# Nanobody variants against a Streptomyces YbjN domain-containing protein

Target, a YbjN domain-containing protein from Streptomyces: MAETAPRPPASAELEAALRSLDVADPAPRERWEGDAWVADWDGDVRGHDVYVLVMGARNHPGSARLMLDEFTFEDVRTEDVAELVRKAFTGDARVTRRRALLSRQLVLDVRAGSHTYSASVSGDSVDDLSTWARPLATP

Starting nanobody (VHH) binder, numbered sequentially rather than by an antibody scheme: QLQLVESGGGLVQAGGSLRLSCTASGSPNAMGWFRQGPGKEREFVAVINVRFGNKYYVDSVKGRFTISRDNAKNTLYLQMNSLKSEDTAVYYCAAIPVGGSIYWYWGKGTRVTVSS

Predicted complex (target, then binder):
């Protein structure tokens, strides 16, 4: 059955970022499941094979959860999604090594709007990161 | 064509634990669990990125449920601890395939009943 409801705002933001990156087929695949929605996209971004997943809820339209390959951003303001995605994939972001209590982490920081959004992965080997993220760890 | 087969549902007392399994016949981009309680719409529970293993949970199950995947067996798990009566539902395995499919694939579901 075709969906006639308005698009999730954060998915529209993701599409806007993908269009600005000149990717093929920038429209995410969107689905509502009860009060939740999920959207995803995969393809080539500037020579990198990328998977993006974004999720939210009807009753919290102002924020979303965003996965860029291995990096999960848990509370991204809807108006910041496009800038966050664009900066991540154009290199306007940084990956740094951080010490967590019991482990080492690689942390991706992206400034969007008036916020800095952070996503961490366990481990400290840059070579294990997705190819678009590896350059972000060098000065 | 992805095929998903769930198992591990059953009757359990509140406070108890249960582990669900879902075997996939292909290589999806992401896998997850949804559930549908009596008289309710299907709702999101958890998702895992297959390639990288990063995970996300709905707030109501954080700290109690763990999603995981065994790559060698192509099997998704949901470990459910500290079960509550509100967790009673049919649990569905779901997968987002590689490539241009616009639809999630679903298993047939496995029933979980949490008694007081």
């Amino acid at each position: 059955m075709a969906e006639t409801a308005p698009r999730p705002p954060a998915s529209a933001e993701l599409e806007a970022a993908l269009r600005s990156l000149d990717v093929a087929d920038p429209a995410p695949r969107e689905r509502w499941e009860g009060d939740a929605w999920v959207a995803d996209w995969d393809g080539d971004v500037r020579g990198h094979d990328v998977y993006v997943l974004v999720m939210g809820a009807r009753n919290h339209p102002g924020s979303a959860r965003l996965m860029l390959d291995e990096f999960t951003f848990e509370d991204v303001r809807t108006e910041d999604v496009a800038e966050l995605v664009r900066k991540a994939f154009t290199g306007d972001a940084r990956v740094t090594r951080r010490r967590a209590l019991l482990s080492r982490q690689l942390v991706l920081d992206v400034r969007a709007g008036s916020h800095t959004y952070s996503a961490s992965v366990s481990g400290d080997s840059v070579d294990d990161l997705s190819t678009w993220a590896r350059p972000l760890a060098t000065p | 064509q992805l095929q998903l087969v769930e198992s591990g549902g059953g009757l359990v007392q509140a406070g108890g634990s249960l582990r669900l399994s879902c075997t996939a016949s292909g290589s999806p981009n992401a896998m997850g669990w949804f559930r549908q309680g009596p008289g309710k719409e299907r709702e999101f529970v958890a998702v895992i990125n297959v390639r990288f293993g990063n995970k996300y949970y709905v707030d109501s199950v954080k700290g109690r449920f763990t999603i995981s995947r065994d790559n060698a067996k192509n099997t998704l798990y949901l470990q459910m601890n500290s079960l509550k009566s509100e967790d009673t539902a049919v649990y569905y395995c779901a997968a987002i395939p590689v490539g241009g499919s616009i639809y999630w694939y679903w298993g047939k579901g496995t029933r979980v009943t949490v008694s007081s």

All structures and binding outcomes described here were computational predictions, not measurements.

## 1. S101M

It would seem that S101M, in the binder's CDR3, left predicted affinity where it was. Ser101 had only grazed Arg29 on a target strand, whereas Met101 formed a backbone hydrogen bond to it. Such a bond does not require a methionine side chain, which may explain why the longer, hydrophobic residue added nothing. The starting sequence remained the baseline.

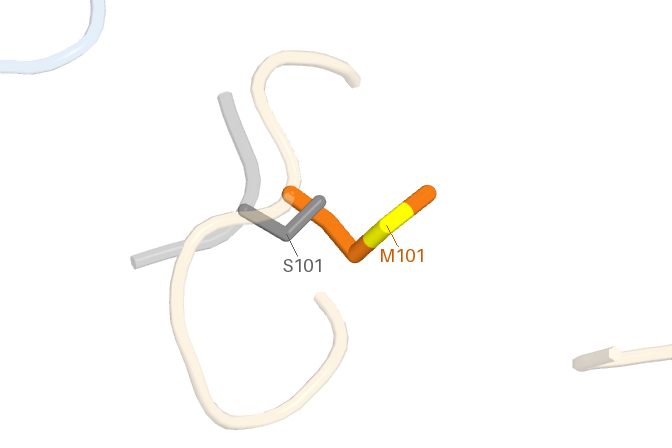
Close-up of S101M, with the old side chain gray and the new one orange; target residues, blue in other close-ups, are too distant to be drawn. Here and below, any dashes link polar atoms that lie close in one sampled model; some don't hold up in repeat predictions, and the text doesn't count them.

## 2. F52Y and K55T

Per the model, the CDR2 mutations F52Y and K55T probably enhanced recognition of the target by a large margin. Phe52 had rested against the target loop residues Asp69 and Glu70. Tyr52 kept these contacts and also reached target Ser130, a polar setting that could suit its hydroxyl. Thr55, like the longer, charged Lys55, only brushed target Met67 and Thr72. This design could not separate the effects of the mutations, and both entered the baseline.

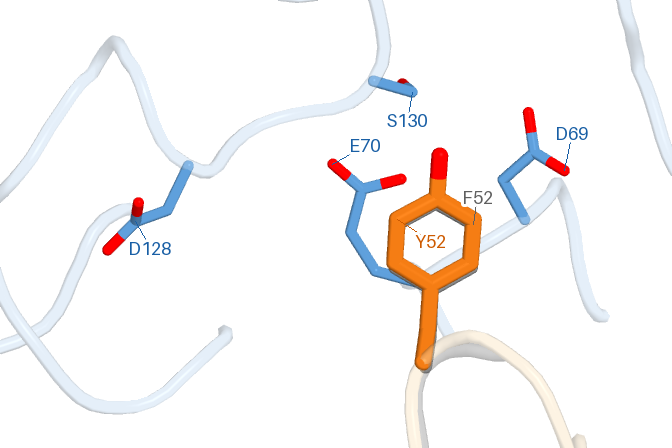
F52Y with target Asp69, Glu70, Asp128 and Ser130.

## 3. Y56H

When Y56H was applied just after CDR2, predicted binding went down sharply. Tyr56 had lain against target Met55, Arg65 and Glu74 and hydrogen-bonded to Arg65. His56 preserved the interactions with Arg65 but lost the others. The hydrogen bond alone therefore appeared insufficient, and the larger tyrosine ring probably mattered for the surface it covered. Tyr56 was retained.

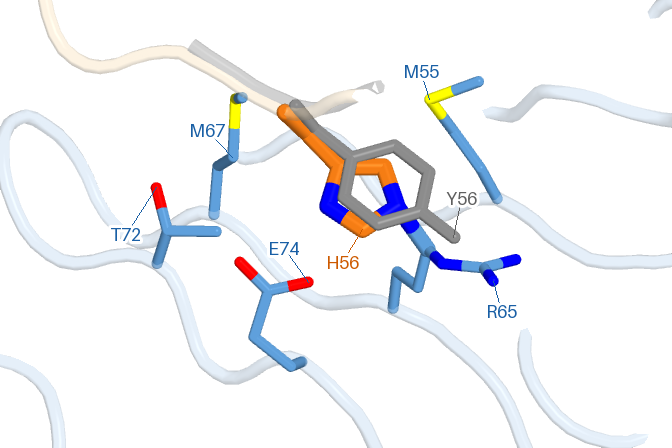
Y56H with target Met55, Arg65, Met67, Thr72 and Glu74.

## 4. N54I

It would seem that N54I, in CDR2, left computed affinity far lower. Asn54 had hydrogen-bonded to the backbone of target Asp69 and Glu70 and to Thr72, while sitting against Glu70. The variant could not be placed reliably on the target, so its contacts were unknown. An isoleucine side chain cannot form hydrogen bonds, making loss of this polar network a likely cause. The baseline was unchanged.

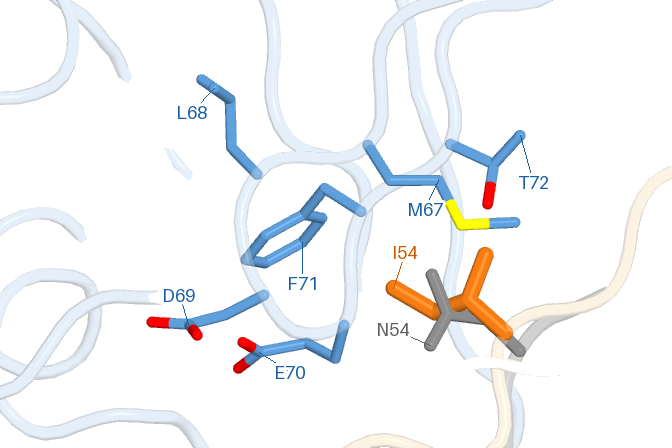
N54I laid onto the baseline pose, with target Met67, Leu68, Asp69, Glu70, Phe71 and Thr72.

## 5. N49R

Per the model, N49R, also in CDR2, probably impaired recognition severely. Asn49 had formed a hydrogen bond to the backbone of target Asp69, and with Arg49 no dependable binding arrangement emerged. A positive charge might seem suited to this acidic loop, but arginine was plausibly too long for a site where a short amide met the main chain. Asn49 was kept.

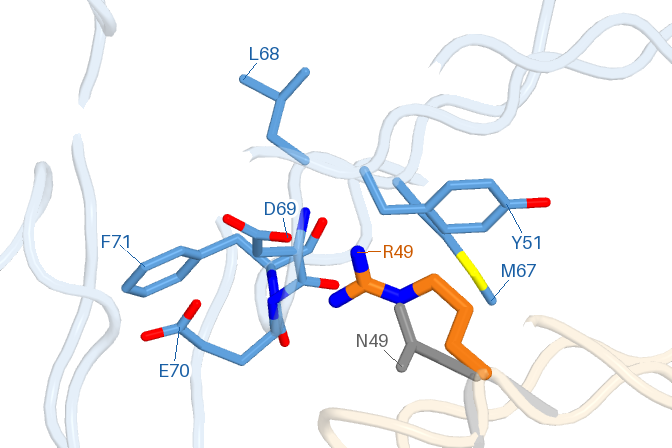
N49R laid onto the baseline pose, with target Tyr51, Met67, Leu68, Asp69, Glu70 and Phe71.

## 6. I102P and W104F

With I102P and W104F applied to CDR3, modelled binding went up. Ile102 had made only glancing contact with target Arg31, whereas Pro102 formed a backbone hydrogen bond to it. Phe104 kept the contacts of Trp104 with target Arg31 and Val38 and added Glu33. Elsewhere, binder Val47 eased away from target Leu53 and Met55, and binder Ile96 from target Asp40.

Proline may have stiffened the loop, and the smaller ring may have fitted the target strands better, but neither mutation was tested alone. Both were carried forward.

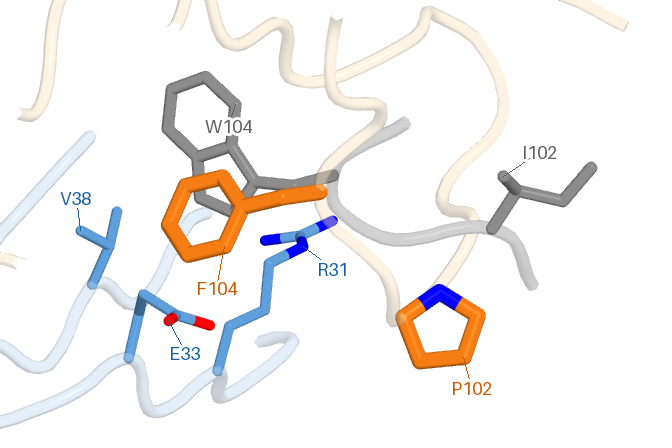
I102P and W104F with target Arg31, Glu33 and Val38.

## 7. I96V

It would seem that I96V, near the start of CDR3, left predicted affinity much lower. Ile96 had lightly touched target Arg31, Val38, Asp40, Tyr51 and Leu53. Val96 settled against Asp40, and binder Val47 regained its contact with target Leu53. These contacts did not explain the loss, although isoleucine's extra carbon may have helped fill the space over the target strands. Ile96 stayed in the baseline.

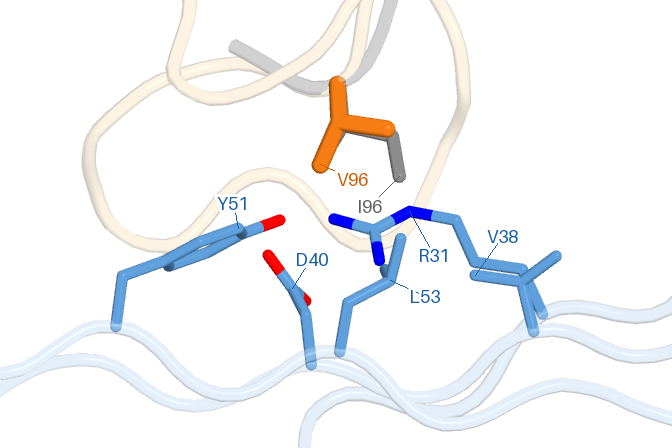
I96V with target Arg31, Val38, Asp40, Tyr51 and Leu53.

## 8. N54R

Per the model, N54R in CDR2 probably weakened recognition greatly. In the baseline, Asn54 still hydrogen-bonded to target Asp69, Glu70 and Thr72, but the Arg54 variant gave no trustworthy complex. Unlike isoleucine, arginine has a side chain that donates hydrogen bonds, so the site appeared to require the length and geometry of asparagine as well as its polarity. The mutation was not kept.

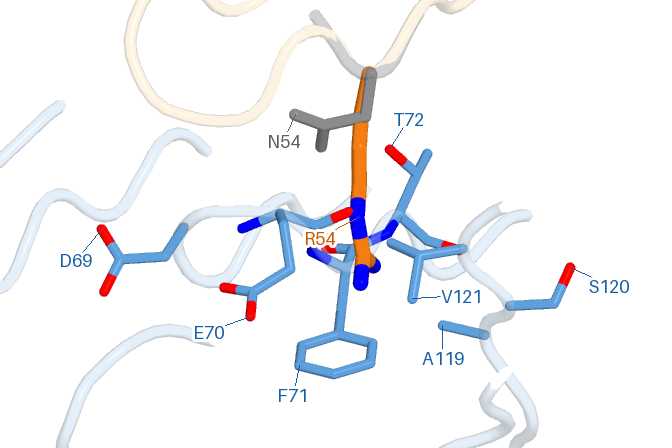
N54R laid onto the baseline pose, with target Asp69 to Thr72 and Ala119 to Val121.

## 9. N54Y and F104Y

When N54Y in CDR2 and F104Y in CDR3 were applied together, computed binding fell steeply. The baseline had held the target's Asp69 loop through Asn54, and target Arg31, Glu33 and Val38 through Phe104. The variant's placement was too uncertain to assign contacts to either tyrosine. The earlier Asn54 replacements suggested that N54Y could account for the decline, but the effect of F104Y remained unresolved. Neither was adopted.

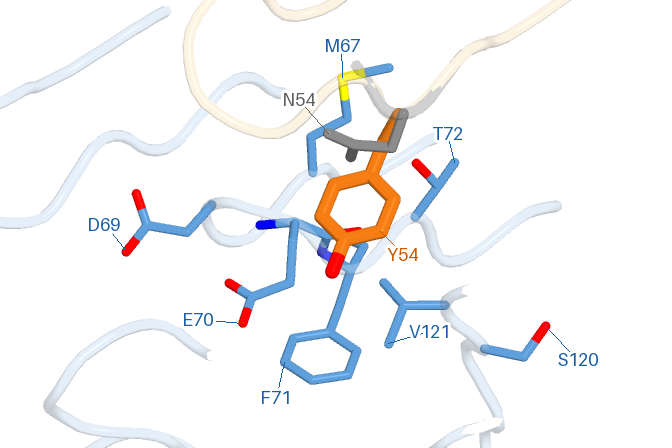
N54Y laid onto the baseline pose, with target Met67, Asp69 to Thr72, Ser120 and Val121.

## 10. V47L

It would seem that V47L, just before CDR2, left predicted affinity higher. Val47 had scarcely reached target Met55 and Met67, whereas Leu47 nestled against Leu53 and Met67. These strand residues formed a hydrophobic patch, which the longer leucine probably filled more fully. Binder Tyr52 lost its contact with target Ser130 in the same design. Leu47 joined the baseline.

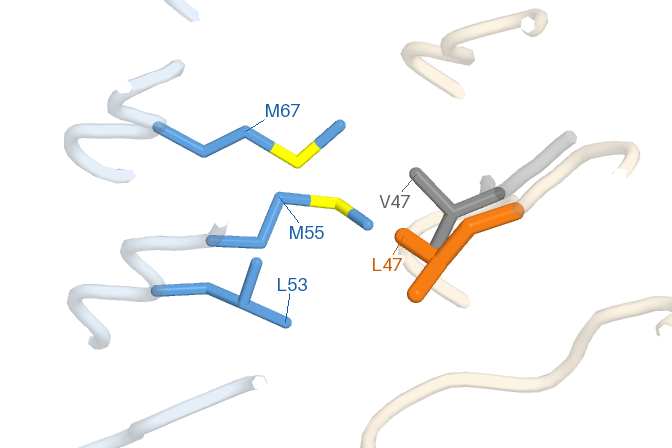
V47L with target Leu53, Met55 and Met67.

## 11. G100Y

Per the model, G100Y in CDR3 probably left recognition intact. Gly100 and Tyr100 each only skimmed target Arg29, although binder Tyr103 gained a backbone hydrogen bond to target Arg31. The added ring apparently found little surface to bury, consistent with a position at the edge of the interface. The baseline kept Gly100.

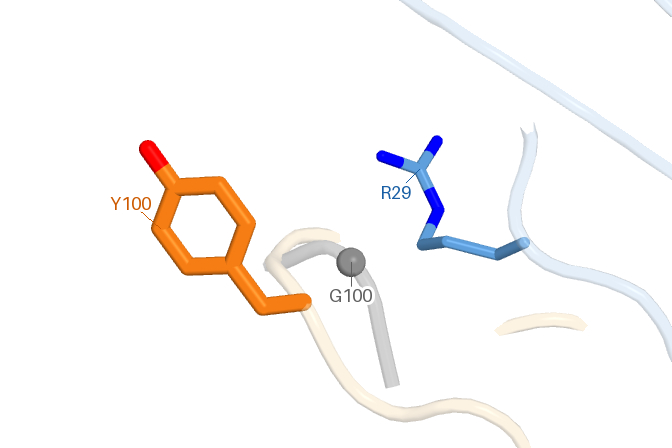
G100Y with target Arg29.

## 12. Y52F and Y103F

With Y52F applied to CDR2 and Y103F to CDR3, modelled binding stayed flat. Either ring at position 52 lay against target Asp69 and Glu70, and either ring at 103 made marginal contact with target Arg31. The binder framework residues Glu41, Arg42 and Phe44 gained interactions with target Asp35, without net benefit. Neither hydroxyl seemed essential, and the baseline was unchanged.

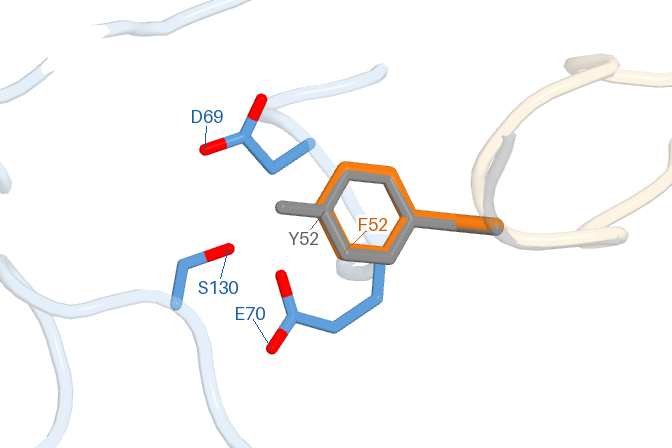
Y52F with target Asp69, Glu70 and Ser130.

## 13. Y52F

It would seem that Y52F alone left computed affinity about where it was. Phe52 covered target Asp69 and Glu70 as Tyr52 had, suggesting that the ring supplied the useful contact. This hinted that K55T had contributed the gain in design 2, although the surrounding sequence had since changed and the faint contacts of Thr55 offered no mechanism. Tyr52 was retained.

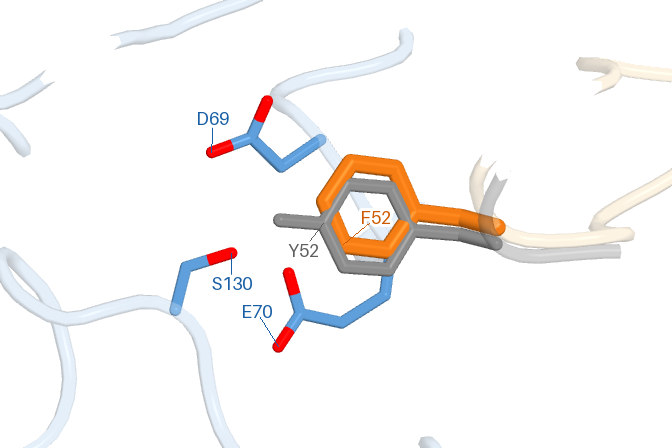
The single mutation Y52F with target Asp69, Glu70 and Ser130.

## 14. P28A

Per the model, P28A in CDR1 probably enhanced recognition. Neither Pro28 nor Ala28 made a persistent contact with the target. In the binder framework, however, Glu41 came to rest against target Asp35, and Arg42 formed a backbone-to-backbone hydrogen bond with it. Binder Glu43 also approached Asp35, a potentially repulsive pairing.

Similar Asp35 contacts had brought no benefit in design 12, so they did not readily explain the result. Removing proline may instead have let CDR1 relax. Ala28 was carried forward.

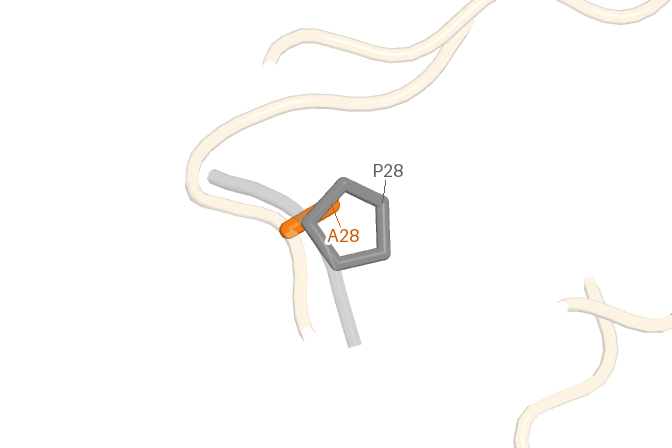
P28A, with no target residue near enough to be drawn.

## 15. Y52F

When Y52F was applied to the baseline containing Ala28, predicted binding stayed level. Here Tyr52 had again contacted target Ser130 as well as Asp69 and Glu70, and Phe52 lost only Ser130. That contact therefore appeared dispensable, in agreement with the earlier Y52F designs. The baseline kept Tyr52.

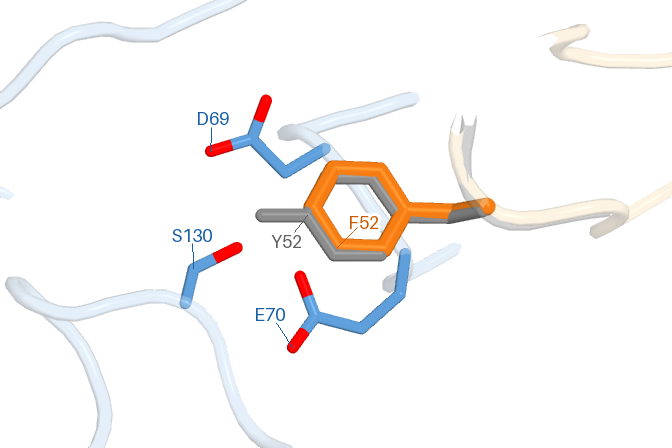
Y52F beside target Asp69, Glu70 and Ser130.

## Final design and interface preferences

Design 14 ranked best overall and was predicted to bind far better than the starting nanobody. It carried P28A, V47L, F52Y, K55T, I102P and W104F.

Final sequence: QLQLVESGGGLVQAGGSLRLSCTASGSANAMGWFRQGPGKEREFVALINVRYGNTYYVDSVKGRFTISRDNAKNTLYLQMNSLKSEDTAVYYCAAIPVGGSPYFYWGKGTRVTVSS

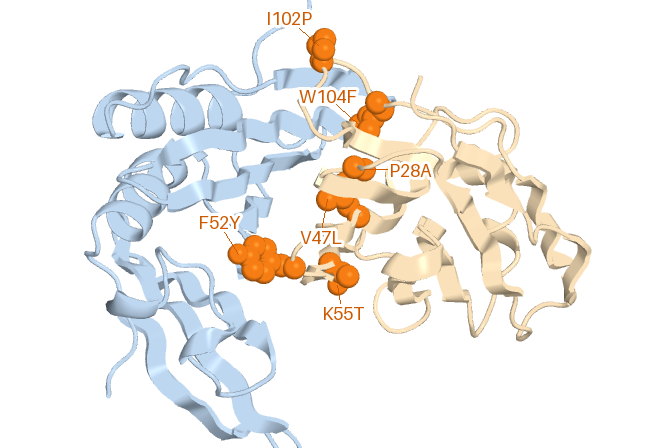
The whole final complex, with the target pale blue, the binder pale orange and the side chains that differ from the start as orange spheres.

At the target's Asp69 and Glu70 loop, the predictions favored short amides able to hydrogen-bond to the backbone, supplied by binder Asn49 and Asn54, with either tyrosine or phenylalanine at 52. Over target Leu53, Met55, Arg65 and Met67, they favored the hydrophobic reach of binder Leu47 and the large, hydrogen-bonding ring of Tyr56. Near target Arg31, Val38 and Asp40, they favored binder Ile96 and the pairing of Pro102 with Phe104. Binder Ala28, and possibly Thr55, seemed to help indirectly. The final model also placed binder Arg42, Asp59 and Lys62 in salt bridges with target Glu33, Arg65 and Glu74, respectively, although no mutation tested them.

Larger side chains at binder positions 100 and 101 offered no predicted advantage. The changes the predictions most disfavored were long, bulky or nonpolar replacements for Asn54, arginine in place of Asn49, and the smaller histidine and valine in place of Tyr56 and Ile96.